# Interface changes in a minibinder against a palm protein

The target was pathogenesis-related protein 1B-like, from Arecaceae.

Target sequence: MGFSKLGLALAAISAICLSFTNPSVAQNSPEDYLRPHNDARRAVGARVPPMRWDTTLERYALNYANQRARDCRLIHSGGRYGENLYMSSPSIATAARAVGAWVDERRFYNYRSNTCARGKVCGHYTQVVWRESVRVGCARVRCNNGNYFIICSYNPPGNISGRRPYLSDAEEALEAQEAAEVAEGAHALSSE

Starting binder sequence: MMEKYNITEEQLEKIFGYKPKNLKIRLLKVSDKKAILFVEWDDDDKPQKGAIILDGDEYYFIV

The predicted pose of the binder on its target:
Amino acid sequence: MGFSKLGLALAAISAICLSFTNPSVAQNSPEDYLRPHNDARRAVGARVPPMRWDTTLERYALNYANQRARDCRLIHSGGRYGENLYMSSPSIATAARAVGAWVDERRFYNYRSNTCARGKVCGHYTQVVWRESVRVGCARVRCNNGNYFIICSYNPPGNISGRRPYLSDAEEALEAQEAAEVAEGAHALSSE
Amino acid sequence: MMEKYNITEEQLEKIFGYKPKNLKIRLLKVSDKKAILFVEWDDDDKPQKGAIILDGDEYYFIV
């Protein structure tokens, strides 16, 4: 059996993948949401700090998701937090797929003009990479119709009209320079 | 209806959770099994935008 070792390796990989699809907890942990959020933020190339998990936002998200479980309609909660919604059929109802779907909007977003391509949606991506939104909490529920509803809540909220989600390279450099000058001035005062 | 992507009025109503008013659909064909539906509709007289992504028998919806 010449290449049976390769066949065994492929079978083992497949078995491992299937064992990670436990529907009760799999692909829905805080880290399963945080990692793709923070990967997208790091990939921006500006200094967009990582998000941290927030249990108050998680509780808000879960409470709202439970309200939606009856009809699974993608209706925003109308609260004071930033918010991204995702609904799907069961086999793709994962944190990575939800965040991936939001991040994929990057290809339609034009940073220089701060606009979205005509007929497209970009607001989920801009919320994911919104510099000031440093806390996130998410929830997933199974709806009565068998689909899944996923919500992430963000604080501070992003997508403030007229503002870009993050600084340009030039703006970032200027902010770093101003911070260094303030620190230098504070040091000089304290030594006198 | 775009039946080659397994899209019917019944499936759209399942995805929306109701029958959307003034539904406009712009199809982007990605492959024989994958498409993106950019959707606009009215909900309580308020305009809505979203995307439905179809991939074989699976789908997701974002608003």

All structures and effects on binding were predicted computationally, not measured experimentally.

## 1. Position 61

The starting binder, the initial reference, received F to E at position 61, in strand 4. F61 lay against target L74 and M87 and shared a backbone hydrogen bond with M87. Predicted affinity decreased sharply. The mutant could not be placed reliably, possibly because a charge suits this nonpolar patch poorly.

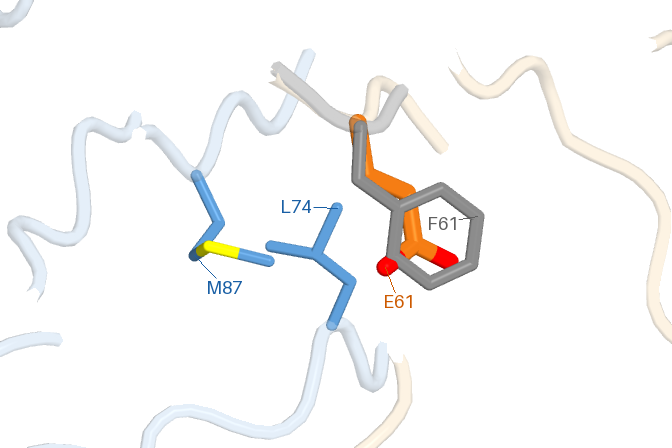
F to E at position 61, with the old side chain gray, the new one orange, and target L74 and M87 blue. Each close-up shows one of several predicted models, with close polar atoms joined by dashes; only those that persist from model to model count as bonds in the text.

## 2. Position 58

E to L at position 58 replaced a strand 4 residue that hydrogen-bonded to target S89 and S91 and touched I92. This mutant was a far better predicted binder and became the reference. L58 kept only the I92 contact, while binder R26 and F38 reached target G119, and binder L28 met target F108. Leucine probably suited the hydrophobic I92 better than glutamate did.

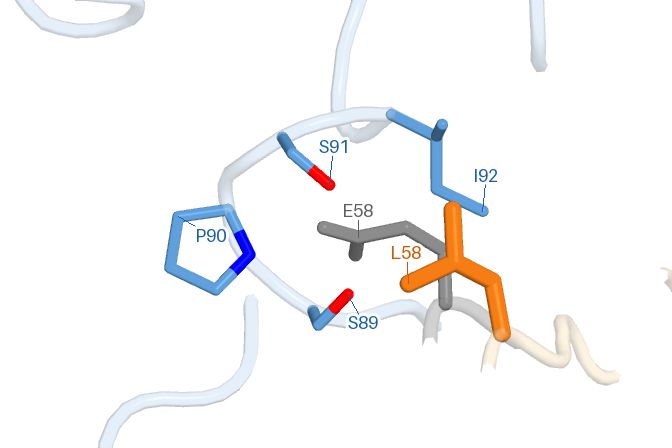
E to L at position 58, with target S89, P90, S91 and I92.

## 3. Position 16

In helix 1, F to W at position 16 enlarged a ring that only grazed target R73. The change was predicted to be damaging. W16 stayed peripheral, but binder G17 lost its backbone hydrogen bond to R73, suggesting an indirect effect of the added bulk.

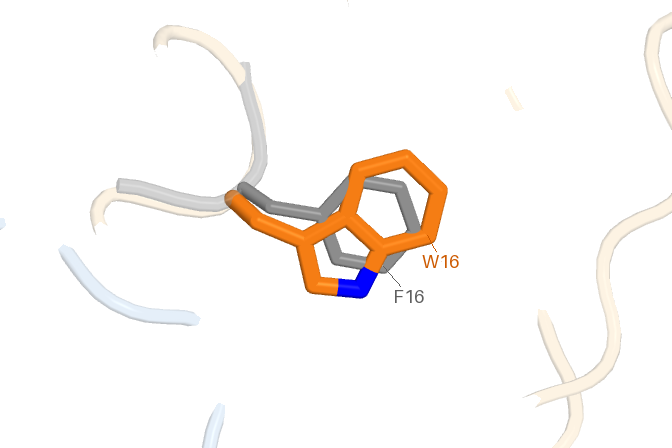
F to W at position 16, with the old binder overlaid on the new pose and no target residue close enough to draw.

## 4. Positions 58, 60 and 61

This strand 4 mutant combined L to A at position 58, Y to N at position 60 and F to L at position 61. On the target, binder L58 touched I92; Y60 touched Y86, S88, I92 and A101; and F61 touched L74 and M87. Predicted affinity decreased. A58 still reached I92, but N60 lost I92 and A101, and L61 held M87 only through the backbone. Smaller side chains probably covered less nonpolar surface, though no single change could be blamed.

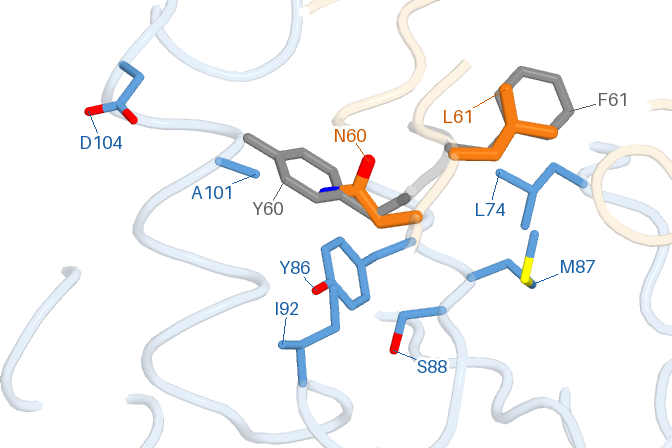
Y to N at position 60 and F to L at position 61, with target L74, Y86, M87, S88, I92 and A101.

## 5. Position 38

F to Y at position 38 added a hydroxyl to a strand 2 ring nestled among target F108, G119, K120 and V121. The result was a poorer predicted binder. Y38 retained only K120, and binder L28 lost F108. In these surroundings, the hydroxyl may have lacked a partner and displaced the ring.

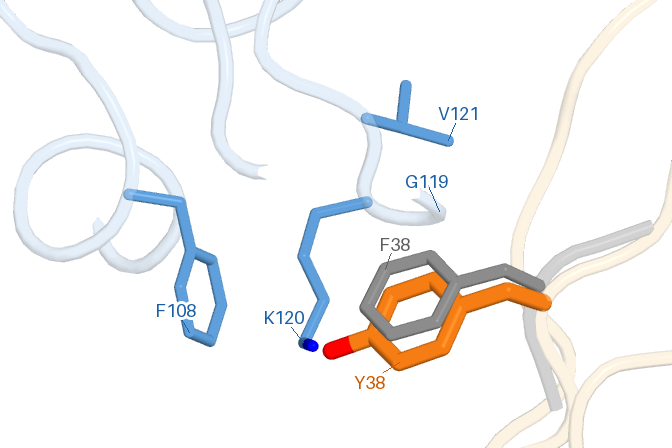
F to Y at position 38, with target F108, G119, K120 and V121.

## 6. Positions 26, 43 and 60

The changes were R to N at position 26 (strand 1), D to L at position 43 (strand 2) and Y to E at position 60. R26 touched target G119 near the similarly charged R118, D43 skimmed target I75, and Y60 contacted target Y86, S88, I92 and A101. The combination was predicted to be advantageous and became the reference.

N26 hydrogen-bonded to the G119 backbone, and L43 settled against I75. E60 lost A101 but added a hydrogen bond to Y86 and a salt bridge to target R97. Less repulsion, closer packing and charge pairing may each have contributed.

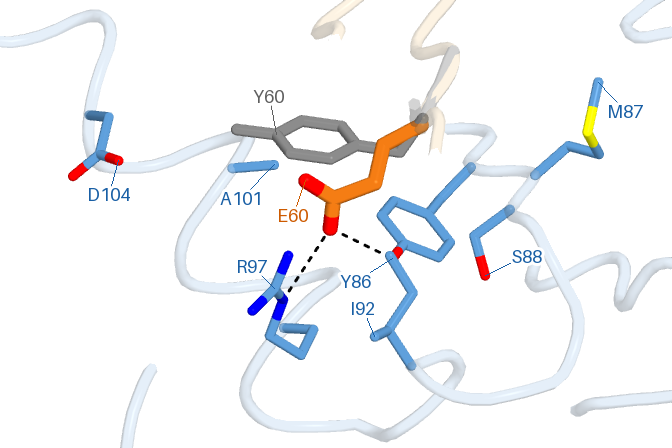
Y to E at position 60, with target Y86, S88, I92, R97 and A101.

## 7. Position 59

Y to H at position 59 altered a strand 4 residue that rested on target M87 and hydrogen-bonded to N147 and, through its backbone, S89. The change was predicted to be tolerated, and the reference stood. H59 traded the N147 bond for another to S89. The preserved backbone bonds and M87 contact apparently sufficed.

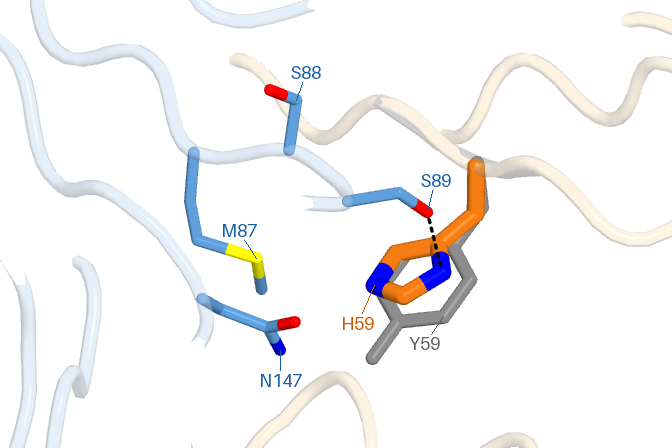
Y to H at position 59, with target M87, S88, S89 and N147.

## 8. Position 49

In strand 3, K to Q at position 49 neutralized a residue in marginal contact with target V121. Predicted affinity was essentially unchanged, and K49 stayed. Q49 sat more closely against V121, seemingly to little effect.

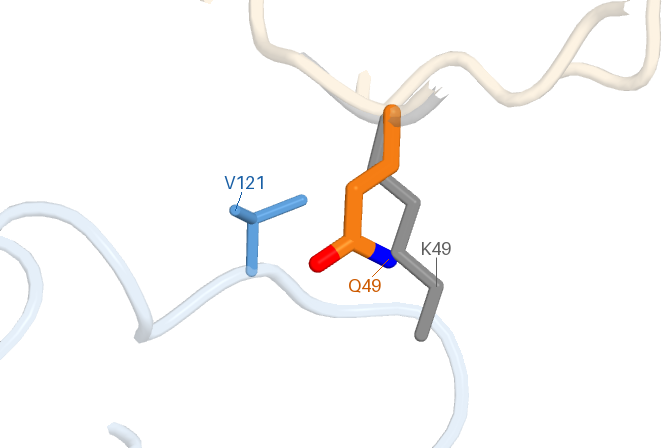
K to Q at position 49, with target V121.

## 9. Position 59

Y to F at position 59 removed the hydroxyl from the tyrosine contacting target M87, S89 and N147. This was an equivalent predicted binder and was not adopted. F59 lost the N147 hydrogen bond but touched target M87, S88 and N147 and kept its backbone bonds, suggesting that the hydroxyl was dispensable.

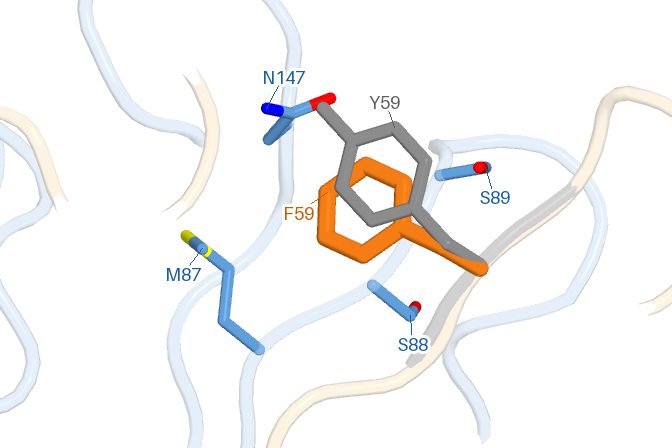
Y to F at position 59, with target M87, S88, S89 and N147.

## 10. Positions 15, 38 and 61

I to E at position 15 (helix 1) accompanied F to V at position 38 and F to Y at position 61. I15 brushed target M87, F38 contacted target F108 and G119 through V121, and F61 covered target L74 and M87. The set was predicted to be severely damaging. E15 remained marginal and Y61 kept its contacts, but V38 lost F108, while binder N26 and L43 packed less closely. Looser packing and added polarity near M87 were plausible, inseparable causes.

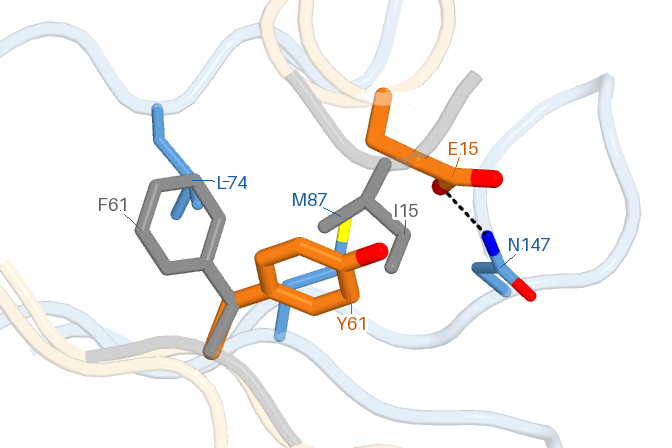
F to Y at position 61 and I to E at position 15, with target L74, M87 and N147.

## 11. Positions 28, 38 and 43

This mutant carried L to E at position 28 (strand 1), F to Y at position 38 and L to Y at position 43. L28 and F38 shared the patch around target F108, and L43 touched target I75. Predicted affinity held steady, leaving the reference in place. E28 formed a salt bridge with target R107, Y38 hydrogen-bonded to R107 while touching F108 and K120, and Y43 kept I75. These polar bonds may have offset the cost of introducing Y38 alone.

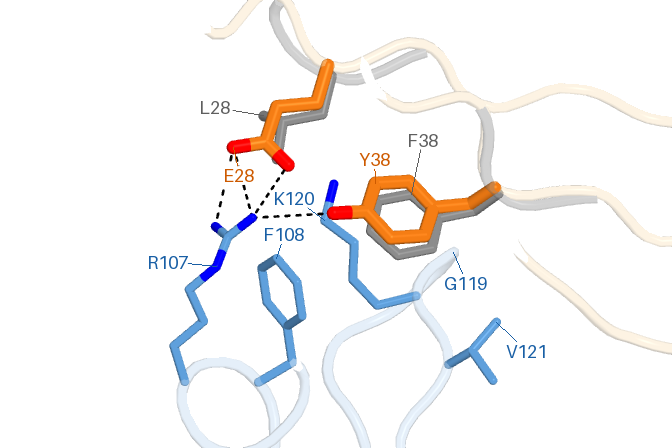
F to Y at position 38 and L to E at position 28, with target R107, F108 and K120.

## 12. Position 50

G to E at position 50 added a side chain in strand 3, where glycine scarcely reached target V121. Predicted affinity decreased. E50 hydrogen-bonded to target H124, but binder N26 lost target G119. Accommodating glutamate probably cost more than the new bond returned.

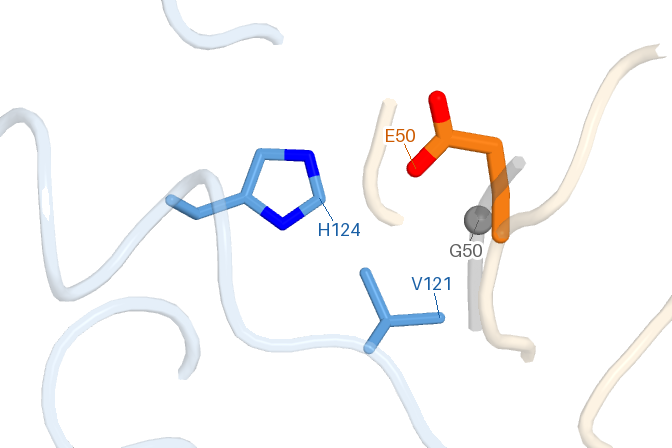
G to E at position 50, with target V121 and H124.

## 13. Positions 59, 60 and 62

Strand 4 received Y to R at position 59, E to D at position 60 and I to N at position 62. Y59 lay on target M87, E60 bonded to target Y86 and R97, and I62 contacted target Y86, A101, W102 and H124. The mutant was a far poorer predicted binder. No dependable complex emerged, so contacts could not explain the result. Putting asparagine in a largely hydrophobic site was one possible cause.

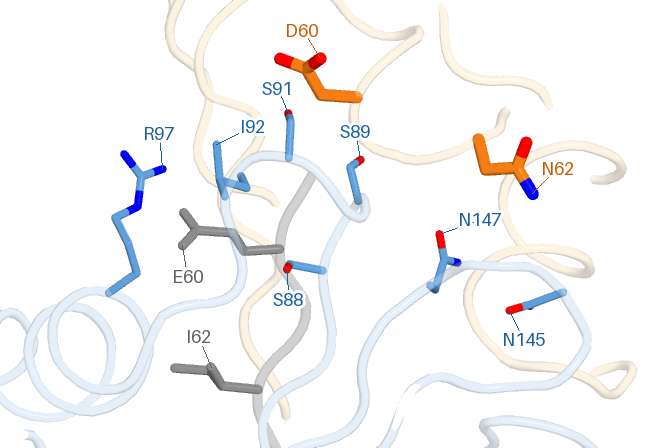
E to D at position 60 and I to N at position 62, overlaid on the reference pose, with target S88, S89, I92 and R97.

## 14. Position 57

D to L at position 57 replaced a loop residue at the fringe of target S89. The change was predicted to be neutral and was not kept. L57 made equally little contact, which probably explained the indifference.

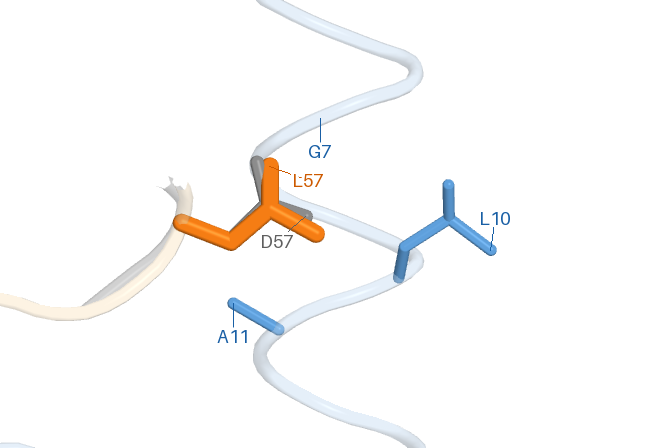
D to L at position 57, with the old binder overlaid on the new pose and target G7, L10 and A11 drawn.

## 15. Position 17

G to Q at position 17 enlarged a loop residue whose backbone hydrogen-bonded to target R73. Predicted affinity stayed about the same, and G17 remained in the reference. Q17 preserved the bond, presumably because it needed no particular side chain.

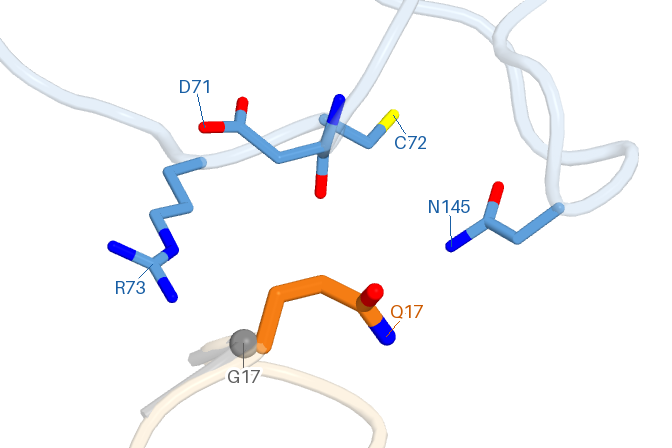
G to Q at position 17, with target D71, C72, R73 and N145.

## 16. Positions 59, 60 and 63

Y to E at position 59, E to Y at position 60 and V to T at position 63 all fell in strand 4. Y59 paired with target S89, E60 with target R97, and V63 touched target L74 and L85. Together they were predicted to be damaging. E59 largely disengaged and Y60 regained target A101 without the salt bridge, while T63 kept valine's contacts. Lost bonds at positions 59 and 60 were likely contributors, though neither change was isolated.

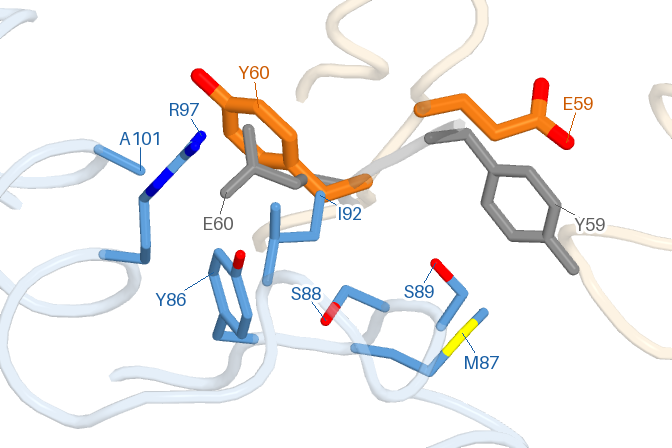
E to Y at position 60 and Y to E at position 59, with target Y86, M87, S89, R97 and A101.

## What the predictions favored

Mutant 6 was the best design, a far better predicted binder than the start. It carried R to N at position 26, D to L at position 43, E to L at position 58 and Y to E at position 60.

Final binder sequence: MMEKYNITEEQLEKIFGYKPKNLKINLLKVSDKKAILFVEWDLDDKPQKGAIILDGDLYEFIV

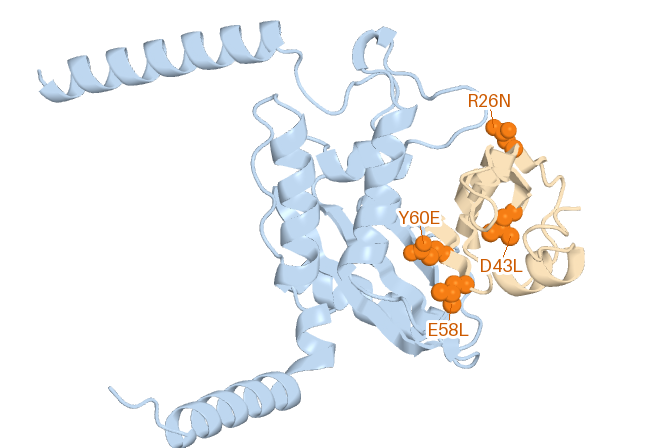
The final complex, with the target pale blue, the binder pale orange and side chains differing from the start as orange spheres.

Binder strand 4 carried the modelled interface, with positions 59, 61 and 63 pairing with the backbone of target S89, M87 and L85. The predictions favored leucine at 58 and accepted tyrosine, histidine or phenylalanine at 59. They also favored phenylalanine at 61 and at 38, where tyrosine was tolerated only alongside other changes. Support for N26, L43, E60 and the nonpolar I62 and V63 came from combined changes and was less certain.

The predictions argued against glutamate at 50, 58 or 61, tryptophan at 16, and shrinking several strand 4 side chains together. Overall, they favored hydrophobic cover for target L74, M87, I92 and F108, with acidic side chains placed where a target arginine could pair with them.